# Fitting a nanobody to a mixed patch on a methyltransferase

A surface that mixes greasy and charged side chains poses a chemical problem: a binder must cover the former without stranding the latter away from water. This site, on a methyltransferase domain-containing protein from Salibacterium, sets methionines and phenylalanines among glutamates, histidines and an arginine. Nothing here is measured; every structure and outcome is predicted.

Target sequence: MEDNIFDEMAERFDTPEQIELSEIIGEEIKKKLPDAGSKDVLEYGASTGLVGLQLTGKVRSVQLVDSSEPMLHMAREKISRRSLSNVRVQHADFTKETPELEADVIVMSLVLHHIHDAADLLRQLFRVLRQGGRLLIVDFDKDETMDQHDHIHKTLSHDELTALLTEAGFSSTNIRTFHHGKGLFNEQDASLFLADSVKE

Starting nanobody: QVQLQESGGGLVQPGGSLRLSCAASGSLSSNDLLGWYRQDPGKGRELVALIIGPDKPEYAGSVKGRFTISRDNAKNTVYLEMSSLKPEDTAVYYCNALREIEPFYYEDFWGQGTQVTVSS

Numbering runs sequentially along each chain, without an antibody scheme. Each variant is compared with the parent sequence, the best design so far. Edited residues always belong to the binder, whose recognition loops are CDR1, CDR2 and CDR3.

## 1. Positions 56 and 101

Lys56 in CDR2 forms a salt bridge with target Glu8, and Ile101 in CDR3 touches target His151. Is leucine in place of both a good idea? Neither good nor bad: predicted binding holds steady, so the parent stays. Leu101 keeps the histidine contact while Leu56 only grazes Glu8, suggesting that the bridge is dispensable in this setting.

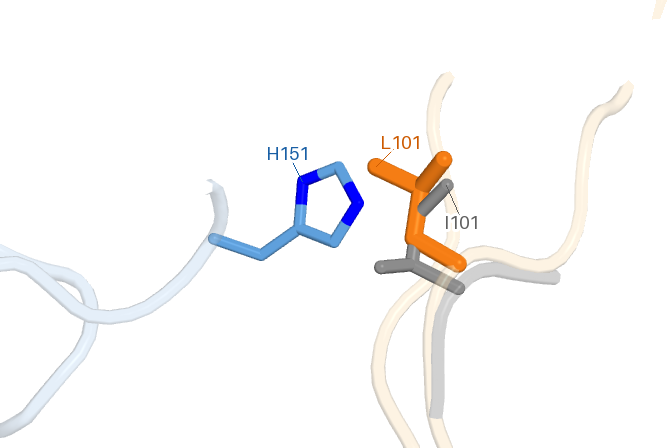
Leucine in place of Ile101 beside target His151, with the old side chain gray, the new one orange and the target blue. Dashes in these pictures mark polar contacts in a single prediction; the text follows the consensus of the predictions, so the two can differ.

## 2. Position 33

Leu33 in CDR1 rests against target Phe13. Does tyrosine in its place enhance binding? No, predicted binding diminishes. Tyr33 also reaches target Arg12, but binder Lys56 loses its bridge. The ring may be too bulky here.

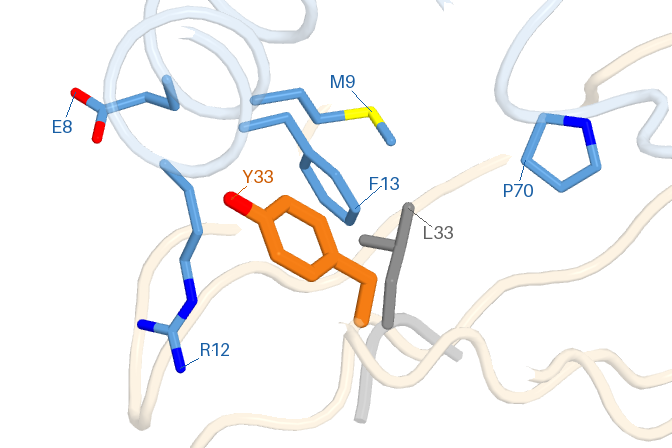
Tyrosine in place of Leu33, near target Arg12 and Phe13.

## 3. Position 58

Glu58 in CDR2 lies against target Ile5. Does tyrosine in its place leave binding unchanged? Yes, essentially, in the model. Tyr58 keeps that contact and hydrogen-bonds to target Glu77, perhaps gaining little over the bonds both groups could make with water.

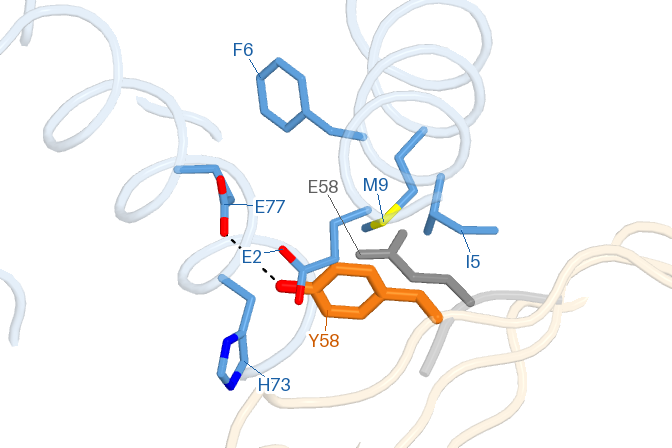
Tyrosine in place of Glu58, near target Ile5 and Glu77.

## 4. Positions 52 and 58

Ile52 in CDR2 only brushes target Met9 and Arg12, while Glu58 meets target Ile5. What does leucine in place of both do? Predicted binding improves, and this variant becomes the parent sequence.

Leu52 contacts target Glu8 and Arg12, Leu58 covers Ile5 and Glu8, and binder Glu100 gains a salt bridge to Arg12. Charged side chains have hydrocarbon stems that leucine can lean on, which may explain the gain, though neither edit can be credited alone.

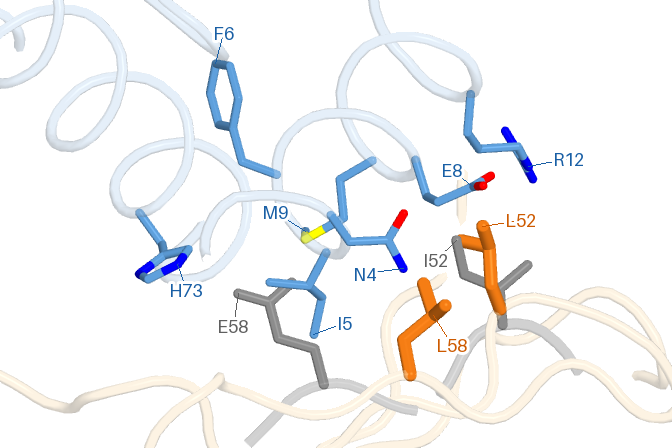
Leucines in place of Ile52 and Glu58, near target Ile5, Glu8 and Arg12.

## 5. Position 33

Leu33 still sits on target Phe13. Is valine in its place affinity-enhancing, affinity-reducing or neutral? Enhancing, by prediction, and the edit carries forward. Val33 keeps the Phe13 contact, while binder Leu52 loses touch with target Arg12. The contacts offer no clear explanation, but tyrosine's earlier result also suggests that small suits this spot.

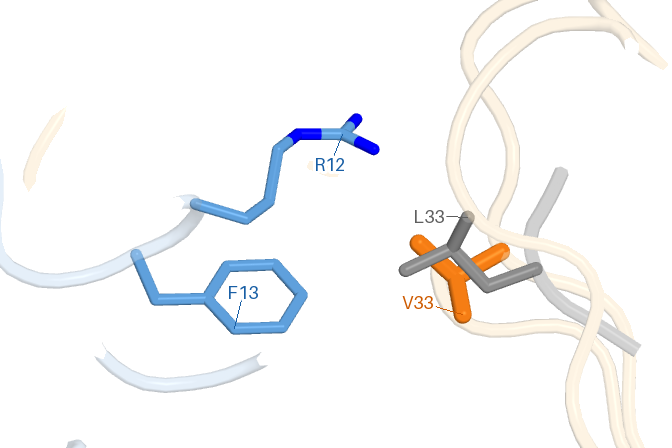
Valine in place of Leu33, beside target Arg12 and Phe13.

## 6. Position 103

Pro103 in CDR3 touches target Gln18. Would you regret ordering phenylalanine in its place? Probably; computed binding worsens. Phe103 meets target Phe140 and Phe185 instead. Proline restricts the backbone, and its hold on the loop's shape may be worth more than aromatic contacts.

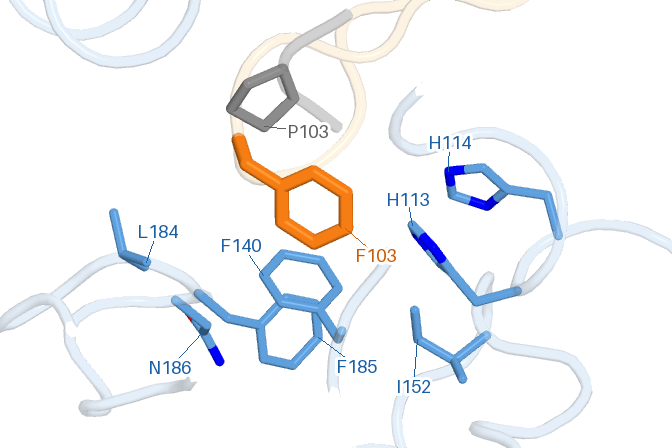
Phenylalanine in place of Pro103, near target Phe140 and Phe185.

## 7. Positions 53, 57 and 98

Gly53 and Pro57 in CDR2 make no lasting target contact; Leu98 in CDR3 lies against target Phe13 and Pro70. Are aspartate in place of Gly53, asparagine in place of Pro57 and lysine in place of Leu98 a good idea? A bad one: predicted binding drops sharply.

Asp53 pairs with target Arg12 and Asn57 stays clear, while Lys98 sits among target Phe13, Pro70 and Met71. Burying that charge could be costly, as could replacing a loop's glycine and proline.

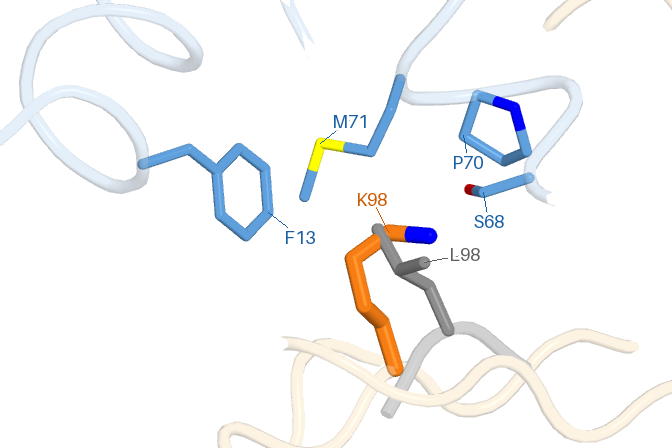
Lysine in place of Leu98, among target Phe13, Pro70 and Met71.

## 8. Positions 31, 101 and 106

Asn31 in CDR1 makes a backbone hydrogen bond to target Arg12, and Ile101 touches target His151. Tyr106 in CDR3 covers target Phe13 and Met71 and hydrogen-bonds to Gln18. Do aspartate in place of Asn31, histidine in place of Ile101 and isoleucine in place of Tyr106 enhance binding? Yes, in the prediction, and all three join the parent sequence.

The new residues keep those contacts, except the Gln18 bond. Binder Arg45 gains a salt bridge to target Glu69, and binder Phe104 reaches target Val51. Aspartate may complement Arg12's charge, or the smaller Ile106 may let CDR3 settle; their effects cannot be separated.

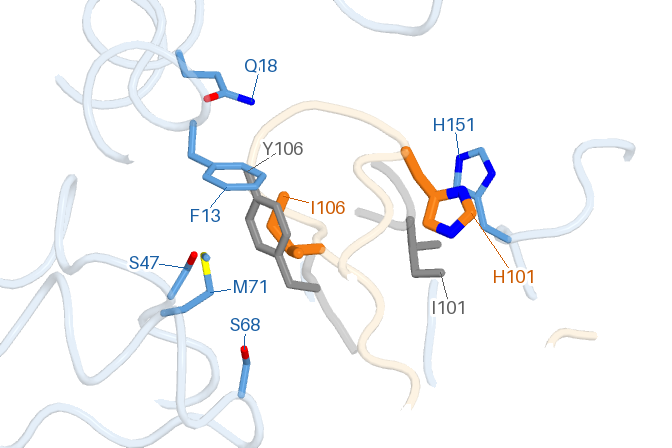
Isoleucine in place of Tyr106 and histidine in place of Ile101, near target Phe13, Met71 and His151.

## 9. Positions 58 and 98

Leu58 covers target Ile5 and Glu8; Leu98 meets target Phe13 and Pro70. Do serine in place of Leu58 and phenylalanine in place of Leu98 leave binding unchanged? No, modelled binding falls steeply. Ser58 hydrogen-bonds to Glu8 and Phe98 adds target Met9 and Met71, but binder Arg45, Lys56 and Glu100 lose their salt bridges. The ring may wedge the surfaces apart.

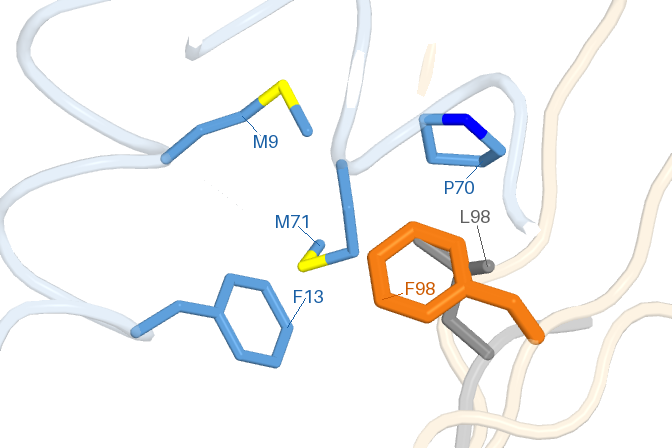
Phenylalanine in place of Leu98, among target Met9, Phe13, Pro70 and Met71.

## 10. Positions 33 and 98

Val33, which now also touches target Arg12, shares target Phe13 with Leu98. How does binding respond to isoleucine in place of Val33 and phenylalanine in place of Leu98? It is predicted to be severely impaired. Both keep their partners and Phe98 adds target Met71, yet binder Arg45, Glu100 and Glu102 lose polar links. Crowding around Phe13 is a plausible cause.

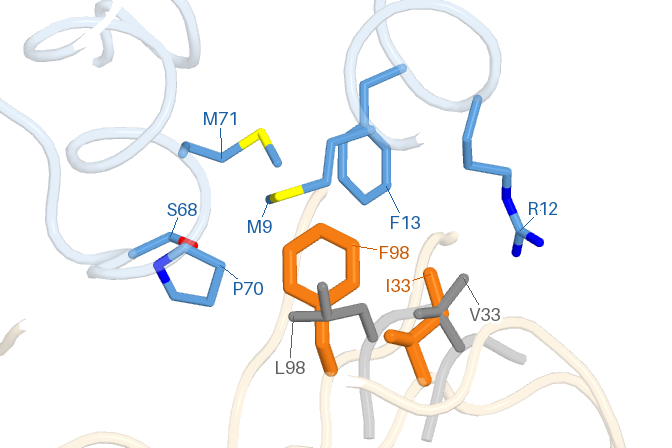
Isoleucine in place of Val33 and phenylalanine in place of Leu98, around target Phe13.

## 11. Positions 33, 50 and 96

Val33 contacts target Arg12 and Phe13, Leu50 in CDR2 contacts target Met9, and Asn96 in CDR3 skims target Pro70. Where does a variant with isoleucine in place of Val33, histidine in place of Leu50 and aspartate in place of Asn96 rank? As strongly affinity-reducing, by prediction. The model cannot place this binder reliably, so new contacts are unknown. Added polarity beside greasy residues is one suspect.

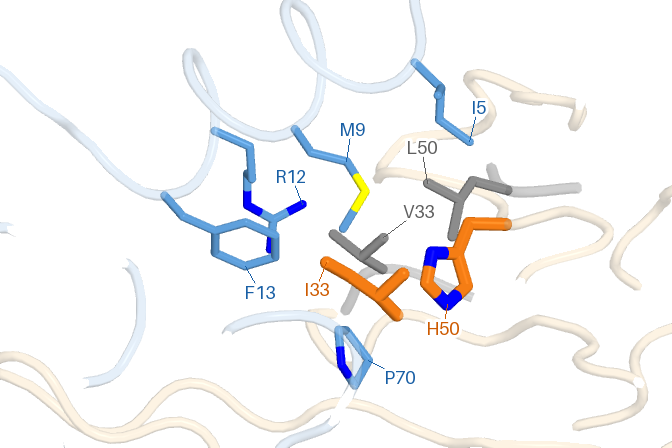
Isoleucine in place of Val33 and histidine in place of Leu50, with target Met9, Arg12 and Phe13.

## 12. Position 56

Lys56 leans on target Glu8 and pairs with its charge. Would you regret alanine in its place? Probably, since predicted binding weakens. Ala56 loses touch with the target, and distant binder Glu102 loses its bonds to target His113 and His151. Leucine was tolerated in an earlier parent, so size may matter alongside charge.

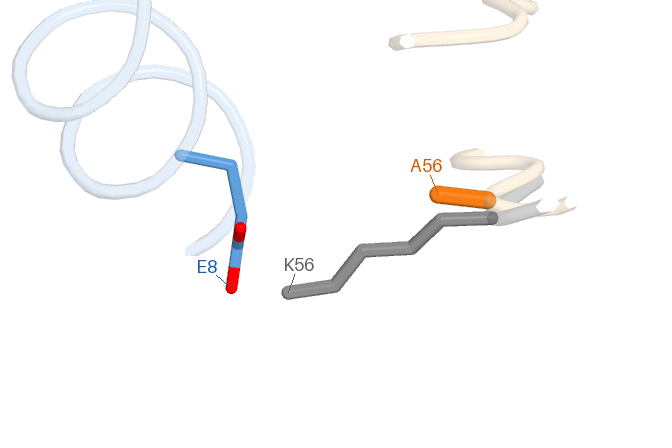
Alanine in place of Lys56, with target Glu8.

## 13. Positions 98 and 104

Leu98 meets target Phe13 and Pro70, while Phe104 in CDR3 nestles among target Gln18, Leu21, Ser22, Val51 and Leu110. Are isoleucine in place of Leu98 and tryptophan in place of Phe104 a good idea? Neither good nor bad; computed binding barely moves, and the parent stays.

Ile98 adds target Met71. Trp104 trades Ser22 and Val51 for target Phe140 and a hydrogen bond to the backbone of target Leu184, while binder Glu102 loses its histidine bonds. Gains and losses may cancel.

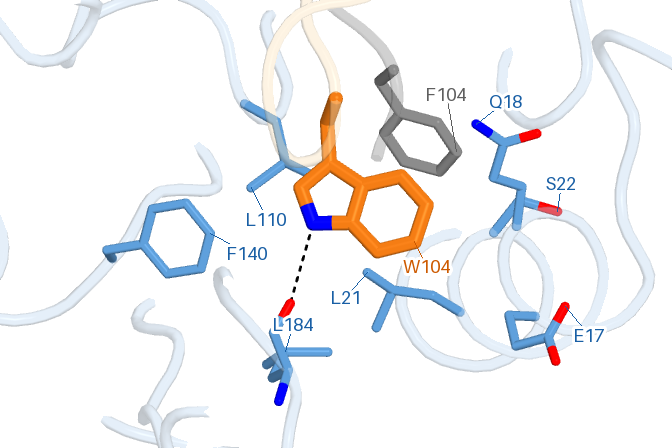
Tryptophan in place of Phe104, near target Leu21, Phe140 and Leu184.

## 14. Positions 101, 104 and 106

His101 touches target His151, Phe104 occupies the pocket by target Leu21, and Ile106 covers target Phe13 and Met71. Do isoleucine in place of His101, glycine in place of Phe104 and tyrosine in place of Ile106 enhance binding? No, predicted binding declines. Ile101 and Tyr106 keep those partners, but Gly104 largely vacates the pocket. That seems costly, although undoing two inherited edits may contribute.

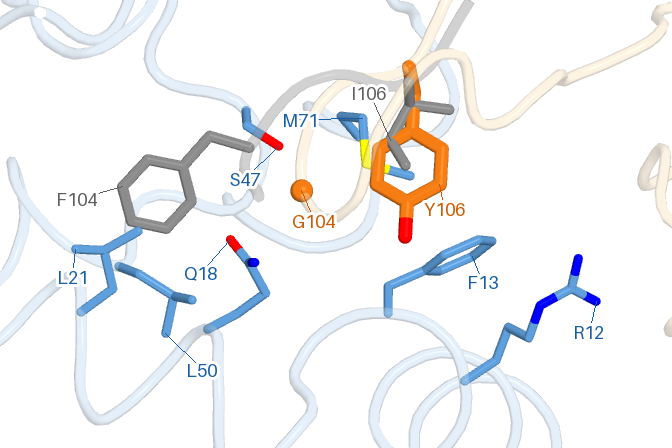
Glycine in place of Phe104 and tyrosine in place of Ile106, near target Phe13, Gln18 and Met71.

## 15. Position 58

Leu58 lies across target Ile5 and Glu8. Does lysine in its place leave binding unchanged? No, modelled binding goes down. Lys58 bridges to Glu8 while binder Lys56 loses that pairing, so the neighboring lysines may simply compete.

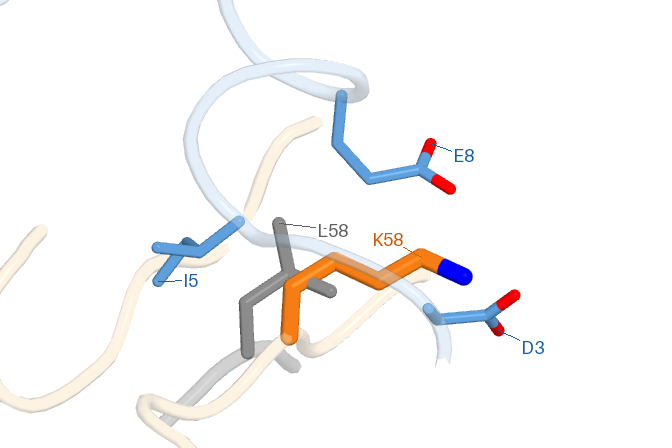
Lysine in place of Leu58, beside target Ile5 and Glu8.

## 16. Position 59

Tyr59 in CDR2 hardly reaches target Ile5. What does phenylalanine in its place do? Predicted binding stays level, and the parent is retained. Phe59 merely brushes target Glu2 and Ile5, so the missing hydroxyl probably contributes little.

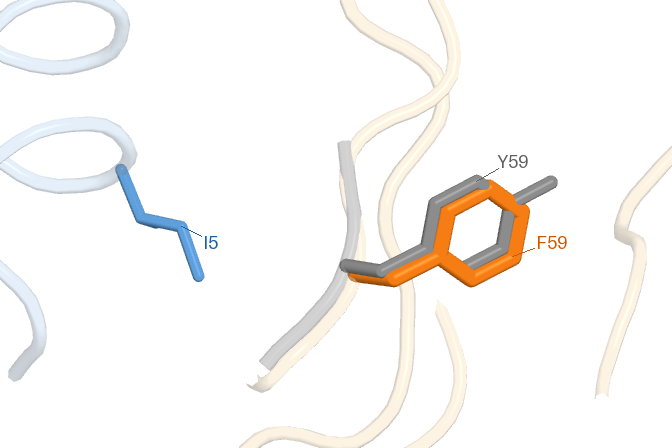
Phenylalanine in place of Tyr59, near target Ile5.

## 17. Positions 58, 104 and 108

Leu58 covers target Ile5 and Glu8, Phe104 sits by target Leu21, and Asp108 in CDR3 hydrogen-bonds to target Ser68. Does a variant with histidine in place of Leu58 and tyrosines in place of Phe104 and Asp108 raise affinity, lower it or leave it alone? Predicted affinity falls sharply. No dependable binding arrangement emerges, so contacts cannot identify a cause.

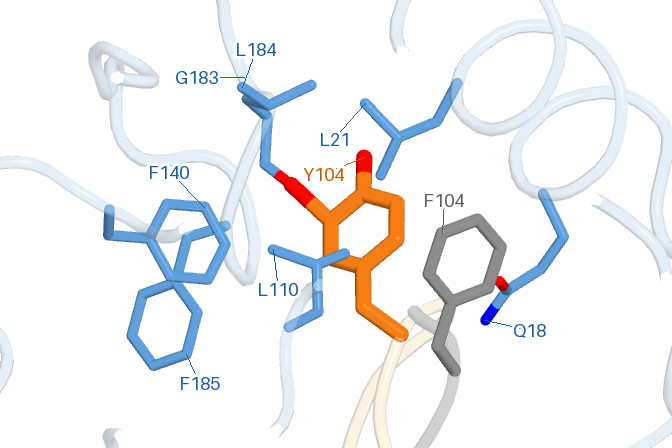
Tyrosine in place of Phe104, with target Gln18, Leu21 and Leu110.

## 18. Positions 56 and 103

Lys56 pairs with target Glu8, and Pro103 now touches target Leu21. Would you regret histidine in place of Lys56 and threonine in place of Pro103? Probably; expected binding worsens. His56 hydrogen-bonds to Glu8, Thr103 moves to target His149, Ile152 and Phe185, and binder Glu102 loses its histidine bonds. Losing proline may again reshape the loop, though either edit could contribute.

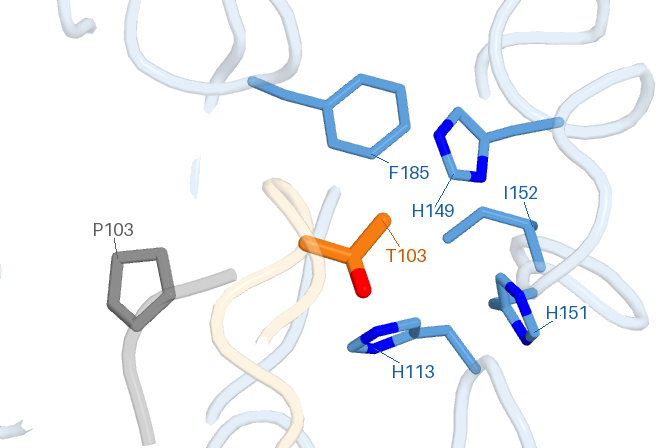
Threonine in place of Pro103 near target His149, Ile152 and Phe185, with the old binder overlaid on the new pose.

## What this target wants

The best design is variant 8, carrying Asp31, Val33, Leu52, Leu58, His101 and Ile106. It is predicted to bind far better than the start, with a confidently modelled interface.

Final sequence: QVQLQESGGGLVQPGGSLRLSCAASGSLSSDDVLGWYRQDPGKGRELVALILGPDKPLYAGSVKGRFTISRDNAKNTVYLEMSSLKPEDTAVYYCNALREHEPFYIEDFWGQGTQVTVSS

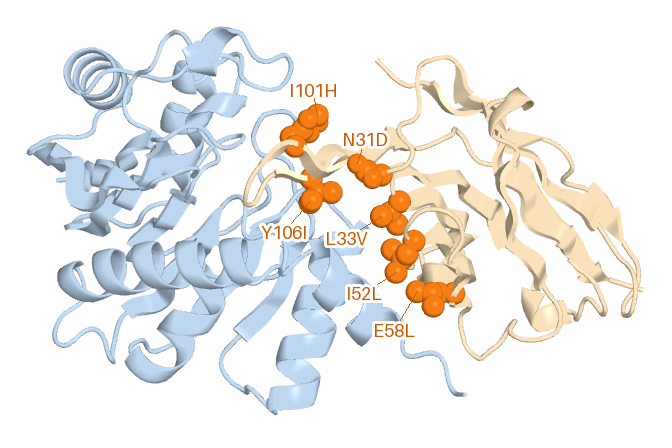
The final complex, with the target pale blue, the binder pale orange and side chains that differ from the start as orange spheres.

The predictions favor compact aliphatic side chains around target Phe13: binder Val33, Leu98 and Ile106. They also favor leucines at binder positions 50, 52 and 58 along the helix bearing target Ile5, Glu8 and Met9. Binder position 104 appears to suit a large hydrophobic ring, with Pro103 beside it.

Polar links complete the modelled interface: binder Arg45 to target Glu69, Lys56 to target Glu8, Glu100 to target Arg12, and Glu102 to target His113 and His151.

The predictions argue against tyrosine at binder position 33, alanine at 56, lysine at 58 and replacing Pro103. Phenylalanine or lysine at 98 and glycine at 104 also look risky, though each appears only alongside other edits. An added contact is a poor guide by itself, since it often comes with the loss of another elsewhere.